The target is the energy transducer TonB from Marinomonas.

Target sequence: MAHNKRYPRASRRRNEEGVVSLSFVAHADGSVSDVSITKSSGYKRLDNAVLDMIKRSVPLPVFTKGMVESELRINLPVSFKLSDYR

Starting nanobody, numbered sequentially along the chain: EVQLQASGGGFVQPGGSLRLSCAASGYTVSDYTIGWFRQAPGKEREFVSAITAGSSPRTYYADSVKGRFTISRDNSKNTVYLQMNSLRAEDTATYYCAPLGAVSGSGIGPPEEYWGQGTQVTVSS

In silico complex, binder last:
């Protein structure tokens, strides 16, 4: 997931920072459904970057080895912080 | 800025118990799905347990720990716990907590780390 995060260039130039709260349902086959932003960063560009990130991450890698459930609700913070790009 | 810190590890005899704590700074743990993971030397990091966001959370467990471990959350302390009972030698590992969906080794992109320091659990016979 973090591998596919891209900090929009326009957001970097405008010093836009924040945390986007993403919610989705992960399925055992690596697909996702019911994707939404549950808490905006305050910047639509950052929020849209997170939606694009999840699209690029499907099919999800197996990251819950040992789980037997067919689906799982995931709520995940995605952070955009300029100090990370020095 | 966002950090989860695992603590509460130690040395314990087989059949013993420990409670691990995962304290968060920079966000509210009840807003996210938080997982426990563990890694023994020479092995890949593996899933242990997870608790979902919200006031009516669901809990998930790896088959290897189901019935022995219990995950919980105390929102007033912004902390997730892992109660480990009936410990076995194979439970020996460094235990980490992170938002579920984070991946280790994602060294592409920003140096943003969800993984805190782990806490060592050693079960010696």
């Amino acid at each position: 997931m973090a591998h596919n995060k891209r900090y929009p260039r326009a957001s970097r130039r405008r010093n836009e920072e924040g945390v986007v709260s993403l919610s989705f349902v992960a399925h055992a086959d690596g697909s996702v459904s019911d994707v939404s932003i549950t808490k905006s960063s305050g910047y639509k560009r950052l929020d849209n970057a997170v939606l694009d990130m999840i699209k690029r991450s499907v099919p999800l890698p197996v990251f819950t080895k040992g789980m037997v459930e067919s689906e799982l609700r995931i709520n995940l913070p995605v952070s955009f912080k300029l100090s990370d790009y020095r | 800025e966002v950090q989860l810190q695992a603590s509460g590890g130690g040395f314990v005899q087989p059949g013993g118990s420990l409670r691990l704590s995962c304290a968060a700074s920079g966000y509210t743990v009840s807003d996210y799905t938080i997982g426990w993971f563990r890694q023994a030397p020479g092995k890949e990091r593996e899933f242990v347990s997870a608790i979902t966001a919200g006031s009516s959370p669901r809990t998930y467990y790896a088959d290897s720990v189901k019935g022995r471990f219990t995950i919980s959350r105390d929102n007033s302390k912004n902390t997730v716990y892992l109660q480990m009972n009936s410990l076995r030698a194979e439970d020996t590992a460094t235990y980490y907590c992170a938002p579920l969906g984070a991946v280790s080794g994602s060294g592409i992109g920003p140096p943003e780390e969800y993984w805190g320091q782990g806490t060592q659990v050693t079960v010696s016979s």

All structures and binding outcomes here were computed, with nothing measured in the laboratory.

## Variant 1: T33->E/I108->W

The binder's T33, in CDR1, hydrogen-bonded to the target backbone at R73 and N75, while I108, in CDR3, had no stable contact. The variant was predicted to bind worse than the start, which remained the running best. No reliable pose emerged. Glutamate may have been unable to replace threonine's short hydrogen-bond donor, though the bulky tryptophan could also have interfered.

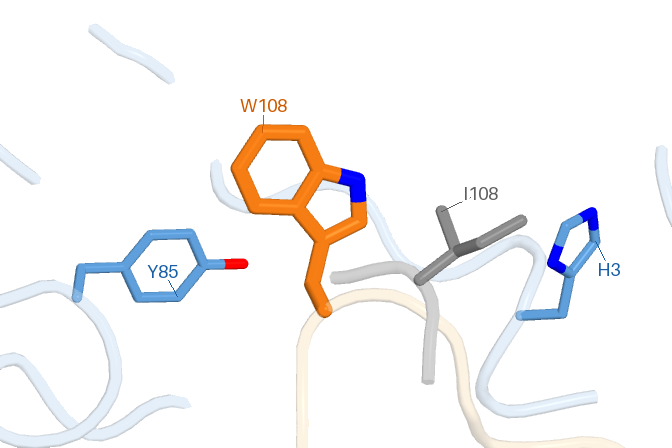
I108->W overlaid on the earlier pose near target H3 and Y85, with the old side chain gray, the new one orange and target residues blue. These views use one predicted model apiece and draw its polar contacts as dashes; the discussion ignores those that don't recur across predictions.

## Variant 2: Y32->D/Y114->F

The binder's Y32 (CDR1) hydrogen-bonded to target S21 and lay against S21, N75, L76 and P77. Y114 (CDR3) touched target P77 and hydrogen-bonded to its backbone. Computed binding fell sharply, and the swaps were discarded. The complex could not be modelled with confidence, perhaps because a broad ring and both tyrosine hydroxyls were lost together.

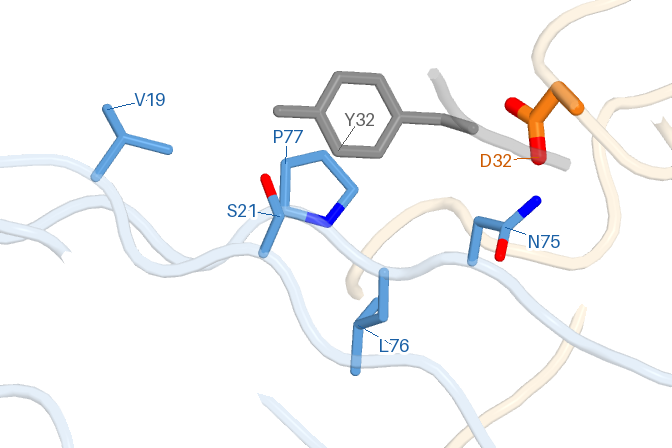
Y32->D beside target S21, N75, L76 and P77.

## Variant 3: S106->I/P110->G

Neither of these CDR3 residues held a lasting contact with the target. Predicted binding improved, and the variant became the running best. In a shifted pose, I106 met target L60 and F63, and the binder's I108 settled against target F24, M53, I54 and L76. G110 made no persistent contact. Isoleucine probably supplied a nonpolar anchor while glycine let the loop rearrange, but their shares could not be separated.

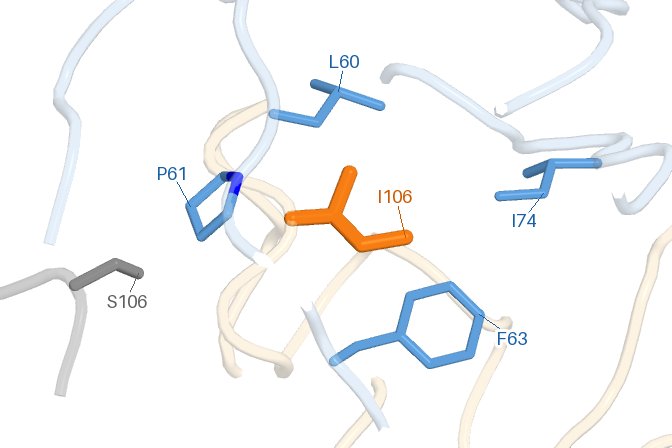
S106->I near target L60, P61, F63 and I74, with the old binder overlaid on the new pose.

## Variant 4: S104->T/I108->L

In CDR3, S104 only grazed target F63, while I108 rested on target F24, M53, I54 and L76. Predicted binding was essentially unchanged, so variant 3 stayed the running best. T104 reached target L60, P61 and F63, and L108 moved to target P77. The binder's I106 traded target F63 for M53 and L76, while its F47 and Y114 lost contacts. Gains and losses apparently balanced.

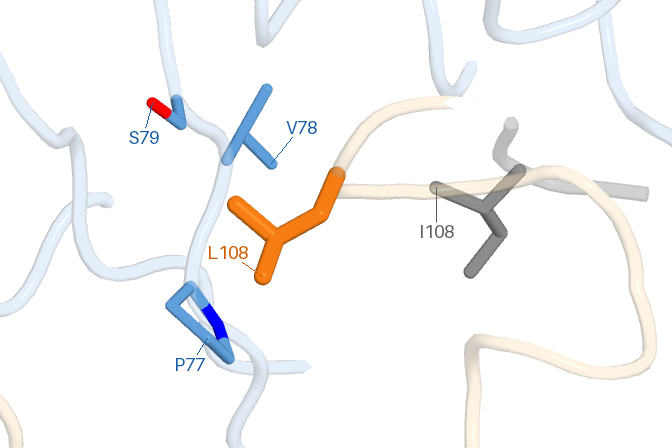
I108->L near target P77, V78 and S79, with the old binder overlaid on the new pose.

## Variant 5: G101->S/G107->L/Y114->L

The CDR3 glycines made only light contact, G101 with target L76 and G107 with target A2, N4 and S57. Y114 lay against target P77. Computed binding dropped steeply, and the running best stood. The binder could not be placed reliably. The glycines may have allowed tight turns or close approaches that side chains obstructed, although the loss of the tyrosine ring was another possible cause.

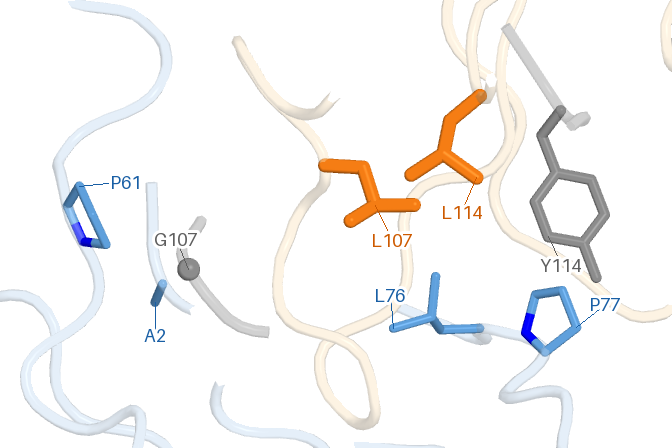
G107->L/Y114->L overlaid on the earlier pose near target A2, P61, L76 and P77.

## Variant 6: G105->P/I108->L/E113->Y

Within CDR3, G105 brushed target P61, I108 sat on target F24, M53, I54 and L76, and E113 skimmed target S79. This variant was predicted to bind much better and became the running best, carrying five swaps in all.

P105 now rested against target P61, L108 covered target F24, M53 and L76, and Y113 had no stable partner. The binder's G109 backbone hydrogen-bonded to target K5, and its E112 formed a salt bridge with that lysine, despite nearing the like-charged target D84. The binder's Y114 left target P77. Proline may have stiffened the loop in a favorable shape, but no swap was isolated, and I108->L had brought no net gain with a different partner in variant 4.

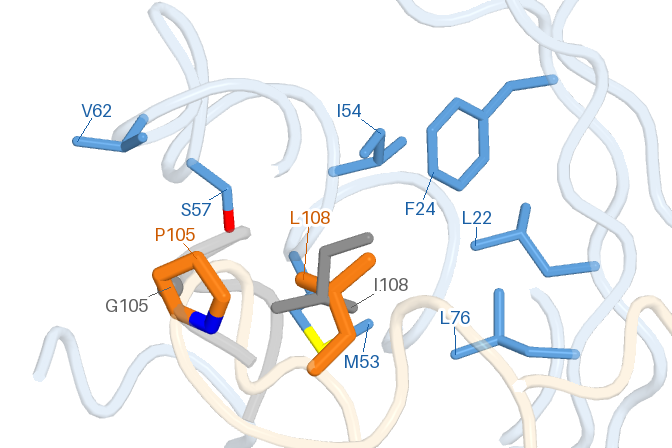
I108->L/G105->P with target F24, M53, I54, S57, V62 and L76.

## Variant 7: T33->L/I106->L/G110->Y

The binder's T33 bonded to the target backbone at R73 and N75, I106 touched target L60, and G110 lightly met target H3. Predicted binding was greatly reduced, and variant 6 remained the running best. No trustworthy pose was found. Leucine had no hydroxyl to offer the target strand, and tyrosine may have restricted the loop at 110.

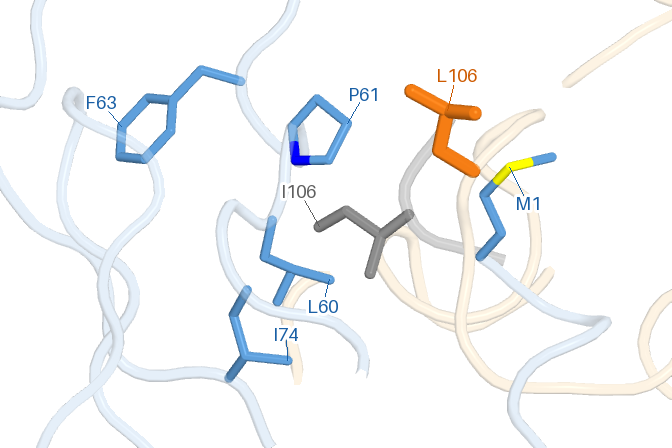
I106->L near target L60, P61, F63 and I74.

## Variant 8: L100->I/P105->A/I106->K

These CDR3 residues all made nonpolar contacts: L100 with target L72 and I74, P105 with target P61, and I106 with target L60. Computed binding went far down, and none of the swaps was kept. The pose was uncertain. Lysine plausibly put a charge against a greasy surface, while the other swaps altered side-chain branching and loop stiffness.

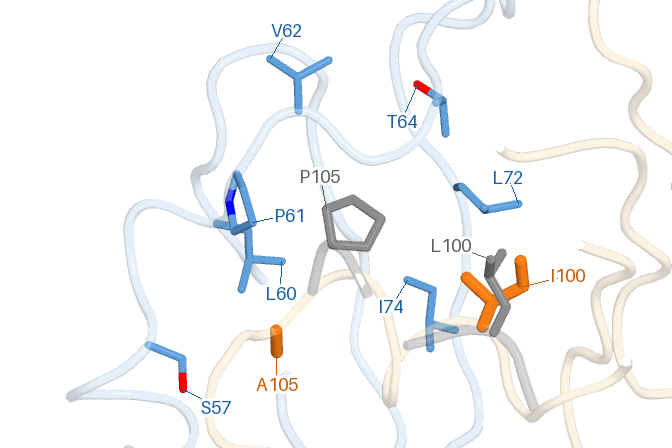
L100->I/P105->A near target L60, P61, V62, L72 and I74.

## Variant 9: Y32->F/P105->D/G107->Y

The binder's Y32 hydrogen-bonded to target S21 and covered S21 and N75 through P77. P105 leaned on target P61, and G107 grazed target A2. The variant was predicted to bind much worse and was set aside.

In a shifted pose, F32 kept the packing but lost the hydrogen bond, D105 only skimmed target P61, and Y107 found no steady partner. The binder's L108, G109 and P111 lost target F24, K5 and H3, respectively. This suggested that a displaced CDR3 mattered, possibly along with the missing hydroxyl.

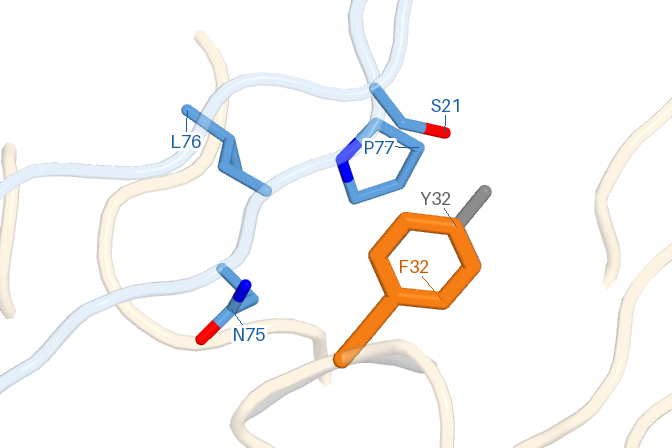
Y32->F beside target S21, N75, L76 and P77.

## Variant 10: Y32->W/G110->I

The binder's Y32 spanned target S21 and N75 through P77, whereas G110 just reached target H3. Predicted binding declined markedly, leaving the running best in place. W32 retained only target P77. I110 took up target L76, while the binder's L108 lost both L76 and F24 on the target. New hydrogen bonds from the binder's T33 and A53 to target N75 did not compensate. The larger side chains seemed to disrupt existing packing.

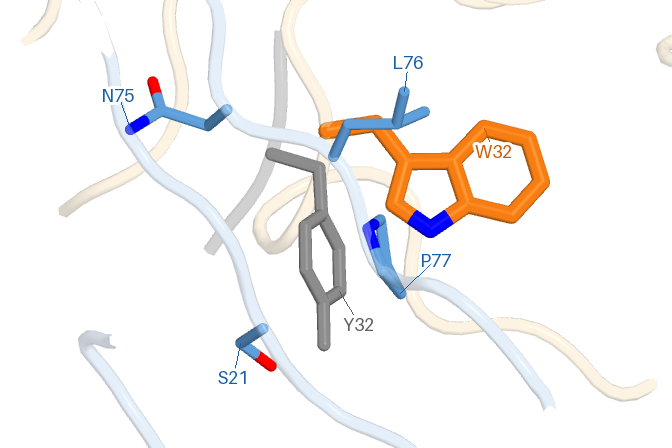
Y32->W beside target S21, N75, L76 and P77.

## Variant 11: T52->L/G101->F/G109->S

T52, in the binder's CDR2, lightly touched target L72 and R73. G101 grazed target I74 and L76, and the G109 backbone hydrogen-bonded to target K5. Computed binding suffered a large drop, so the swaps were dropped. No dependable pose remained to explain it, though crowding at 52 or at either glycine position was plausible.

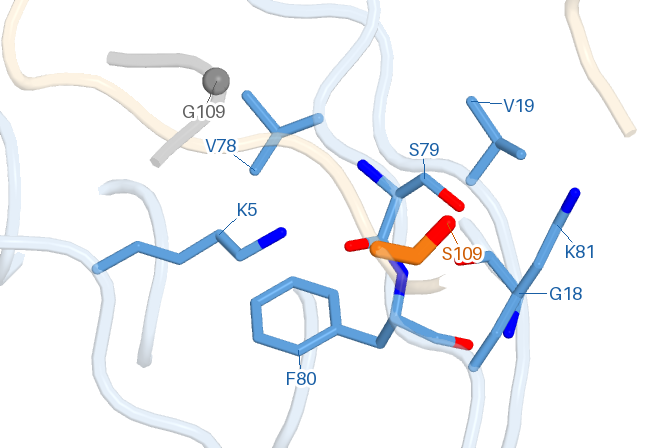
G109->S overlaid on the earlier pose near target K5, V78, S79, F80 and K81.

## Variant 12: T33->A/L100->P

The binder's T33 and L100 gripped the same target strand, T33 through the backbone of R73 and N75, and L100 through packing with L72 and I74. The pair was predicted to bind far worse and was not retained. The model gave no convincing pose. Removing a hydroxyl and shortening a nonpolar side chain may have weakened both holds, and proline could also have bent CDR3.

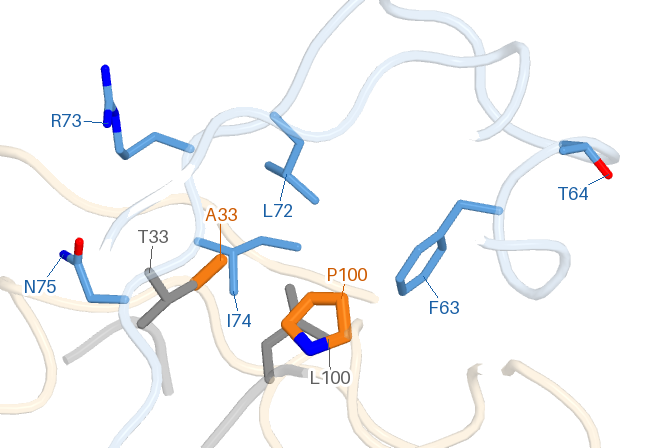
L100->P/T33->A near target L72, R73, I74 and N75.

## Variant 13: T52->Q/P105->L/E112->K

The binder's T52 brushed target L72 and R73, and P105 sat against target P61. E112 paired with target K5, hydrogen-bonded to target Y85 and lay against target D84. Predicted binding was reduced, and the running best held.

The pose moved, leaving Q52 and L105 with only glancing contacts and K112 with no stable one. The binder's L108 lost target F24 and L76, and its G109 lost target K5. Reversing the charge at 112 might have suited target D84, but it gave up the salt bridge, which probably helped hold the loop.

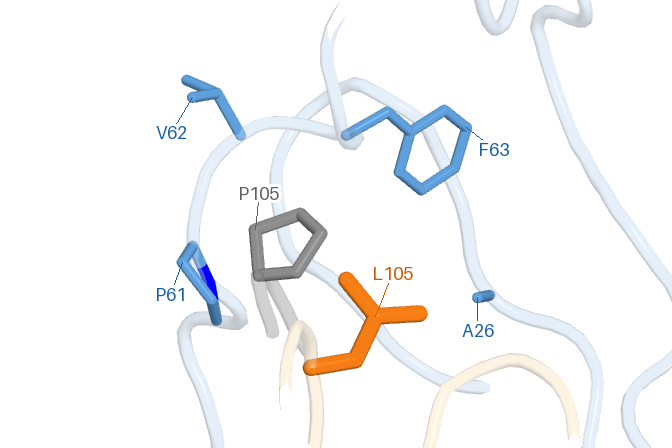
P105->L near target P61, V62 and F63, with the old binder overlaid on the new pose.

## Variant 14: P105->G/I106->L/L108->Q

In CDR3, P105 met target P61, I106 met target L60, and L108 covered target F24, M53 and L76. Computed binding went down sharply, and variant 6 stayed the running best. In the altered pose, G105 lost contact and Q108 only skimmed target K5, P77 and S79. L106 took over the vacated nonpolar patch, but the binder's E112 lost its salt bridge. Filling the patch from another position apparently could not make up for the rearranged loop.

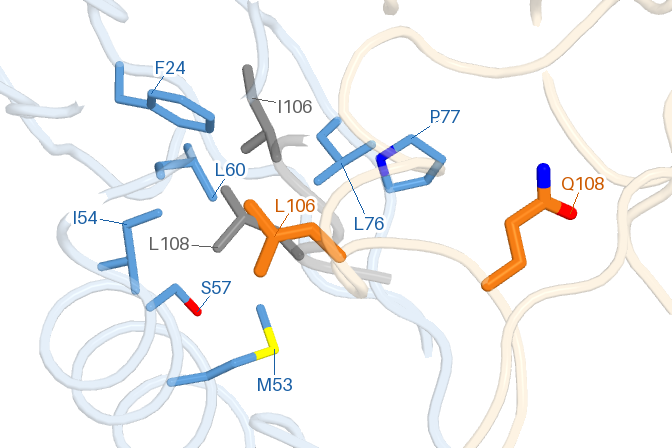
I106->L/L108->Q near target F24, M53, L60, L76 and P77, with the old binder overlaid on the new pose.

## Variant 15: G110->P/P111->V

The binder's G110 grazed target H3, and P111 rested on it. The variant was predicted to bind much worse and was discarded. Neither new residue kept a steady contact, and the binder's G109 lost its bond to target K5. A backbone hydrogen bond between framework D63 and target G66 did not offset this. The glycine-proline pair probably shaped a turn that presented G109 to the lysine.

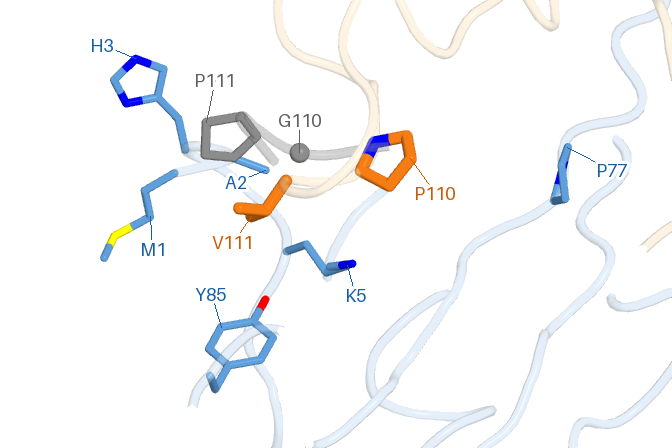
P111->V/G110->P near target A2, H3, K5 and Y85.

## Variant 16: T33->R/P105->L/G107->L

The binder's T33 bonded to the target backbone at R73 and N75, P105 touched target P61, and G107 skimmed target A2. Predicted binding was heavily reduced, and the swaps were not kept. As with every replacement of T33, no credible pose formed. Arginine may have been too long for that close approach, though both CDR3 swaps could have contributed.

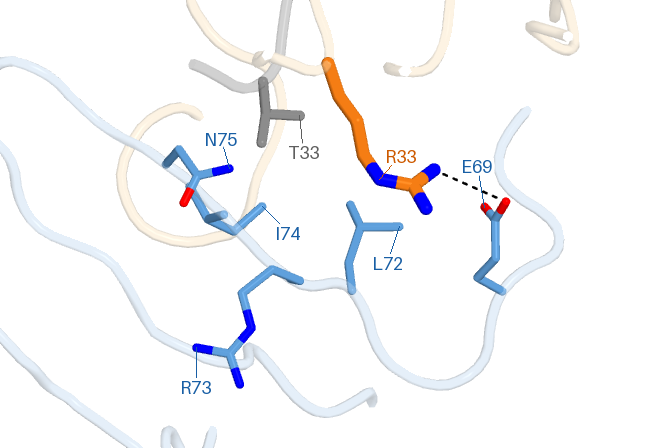
T33->R beside target E69, L72, R73, I74 and N75.

## What the predictions favor

The overall best was variant 6, carrying G105->P/S106->I/I108->L/P110->G/E113->Y. It was predicted to bind much better than the start, with a moderately confident interface.

Final sequence: EVQLQASGGGFVQPGGSLRLSCAASGYTVSDYTIGWFRQAPGKEREFVSAITAGSSPRTYYADSVKGRFTISRDNSKNTVYLQMNSLRAEDTATYYCAPLGAVSPIGLGGPEYYWGQGTQVTVSS

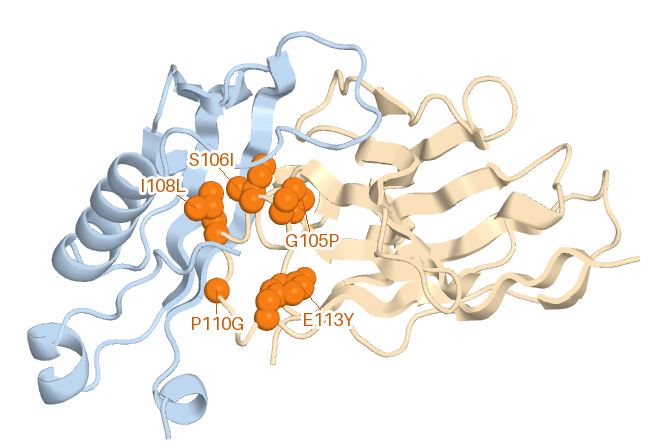
The final complex, with the target pale blue, the binder pale orange and side chains differing from the start as orange spheres.

Along the target strand from L72 to P77, the predictions favored a small hydroxyl-bearing threonine at binder position 33, tyrosine at 32 to pack and also bond to target S21, and leucine at 100. Framework F47 and Y60, never varied, added aromatic contacts around target M67.

In CDR3, they favored proline at 105 against target P61, an aliphatic residue at 106 against target L60, and another at 108 against target F24, M53 and L76. Target K5 was best served by the binder's G109 backbone and an acidic E112, with G110 and P111 apparently shaping the turn.

The predictions disfavored variants that replaced Y32 or T33, put charged or polar residues at 105, 106 or 108, reversed the charge at 112, or added side chains at glycines 101, 107, 109 and 110. Because swaps always came in groups, each of these preferences remained an inference.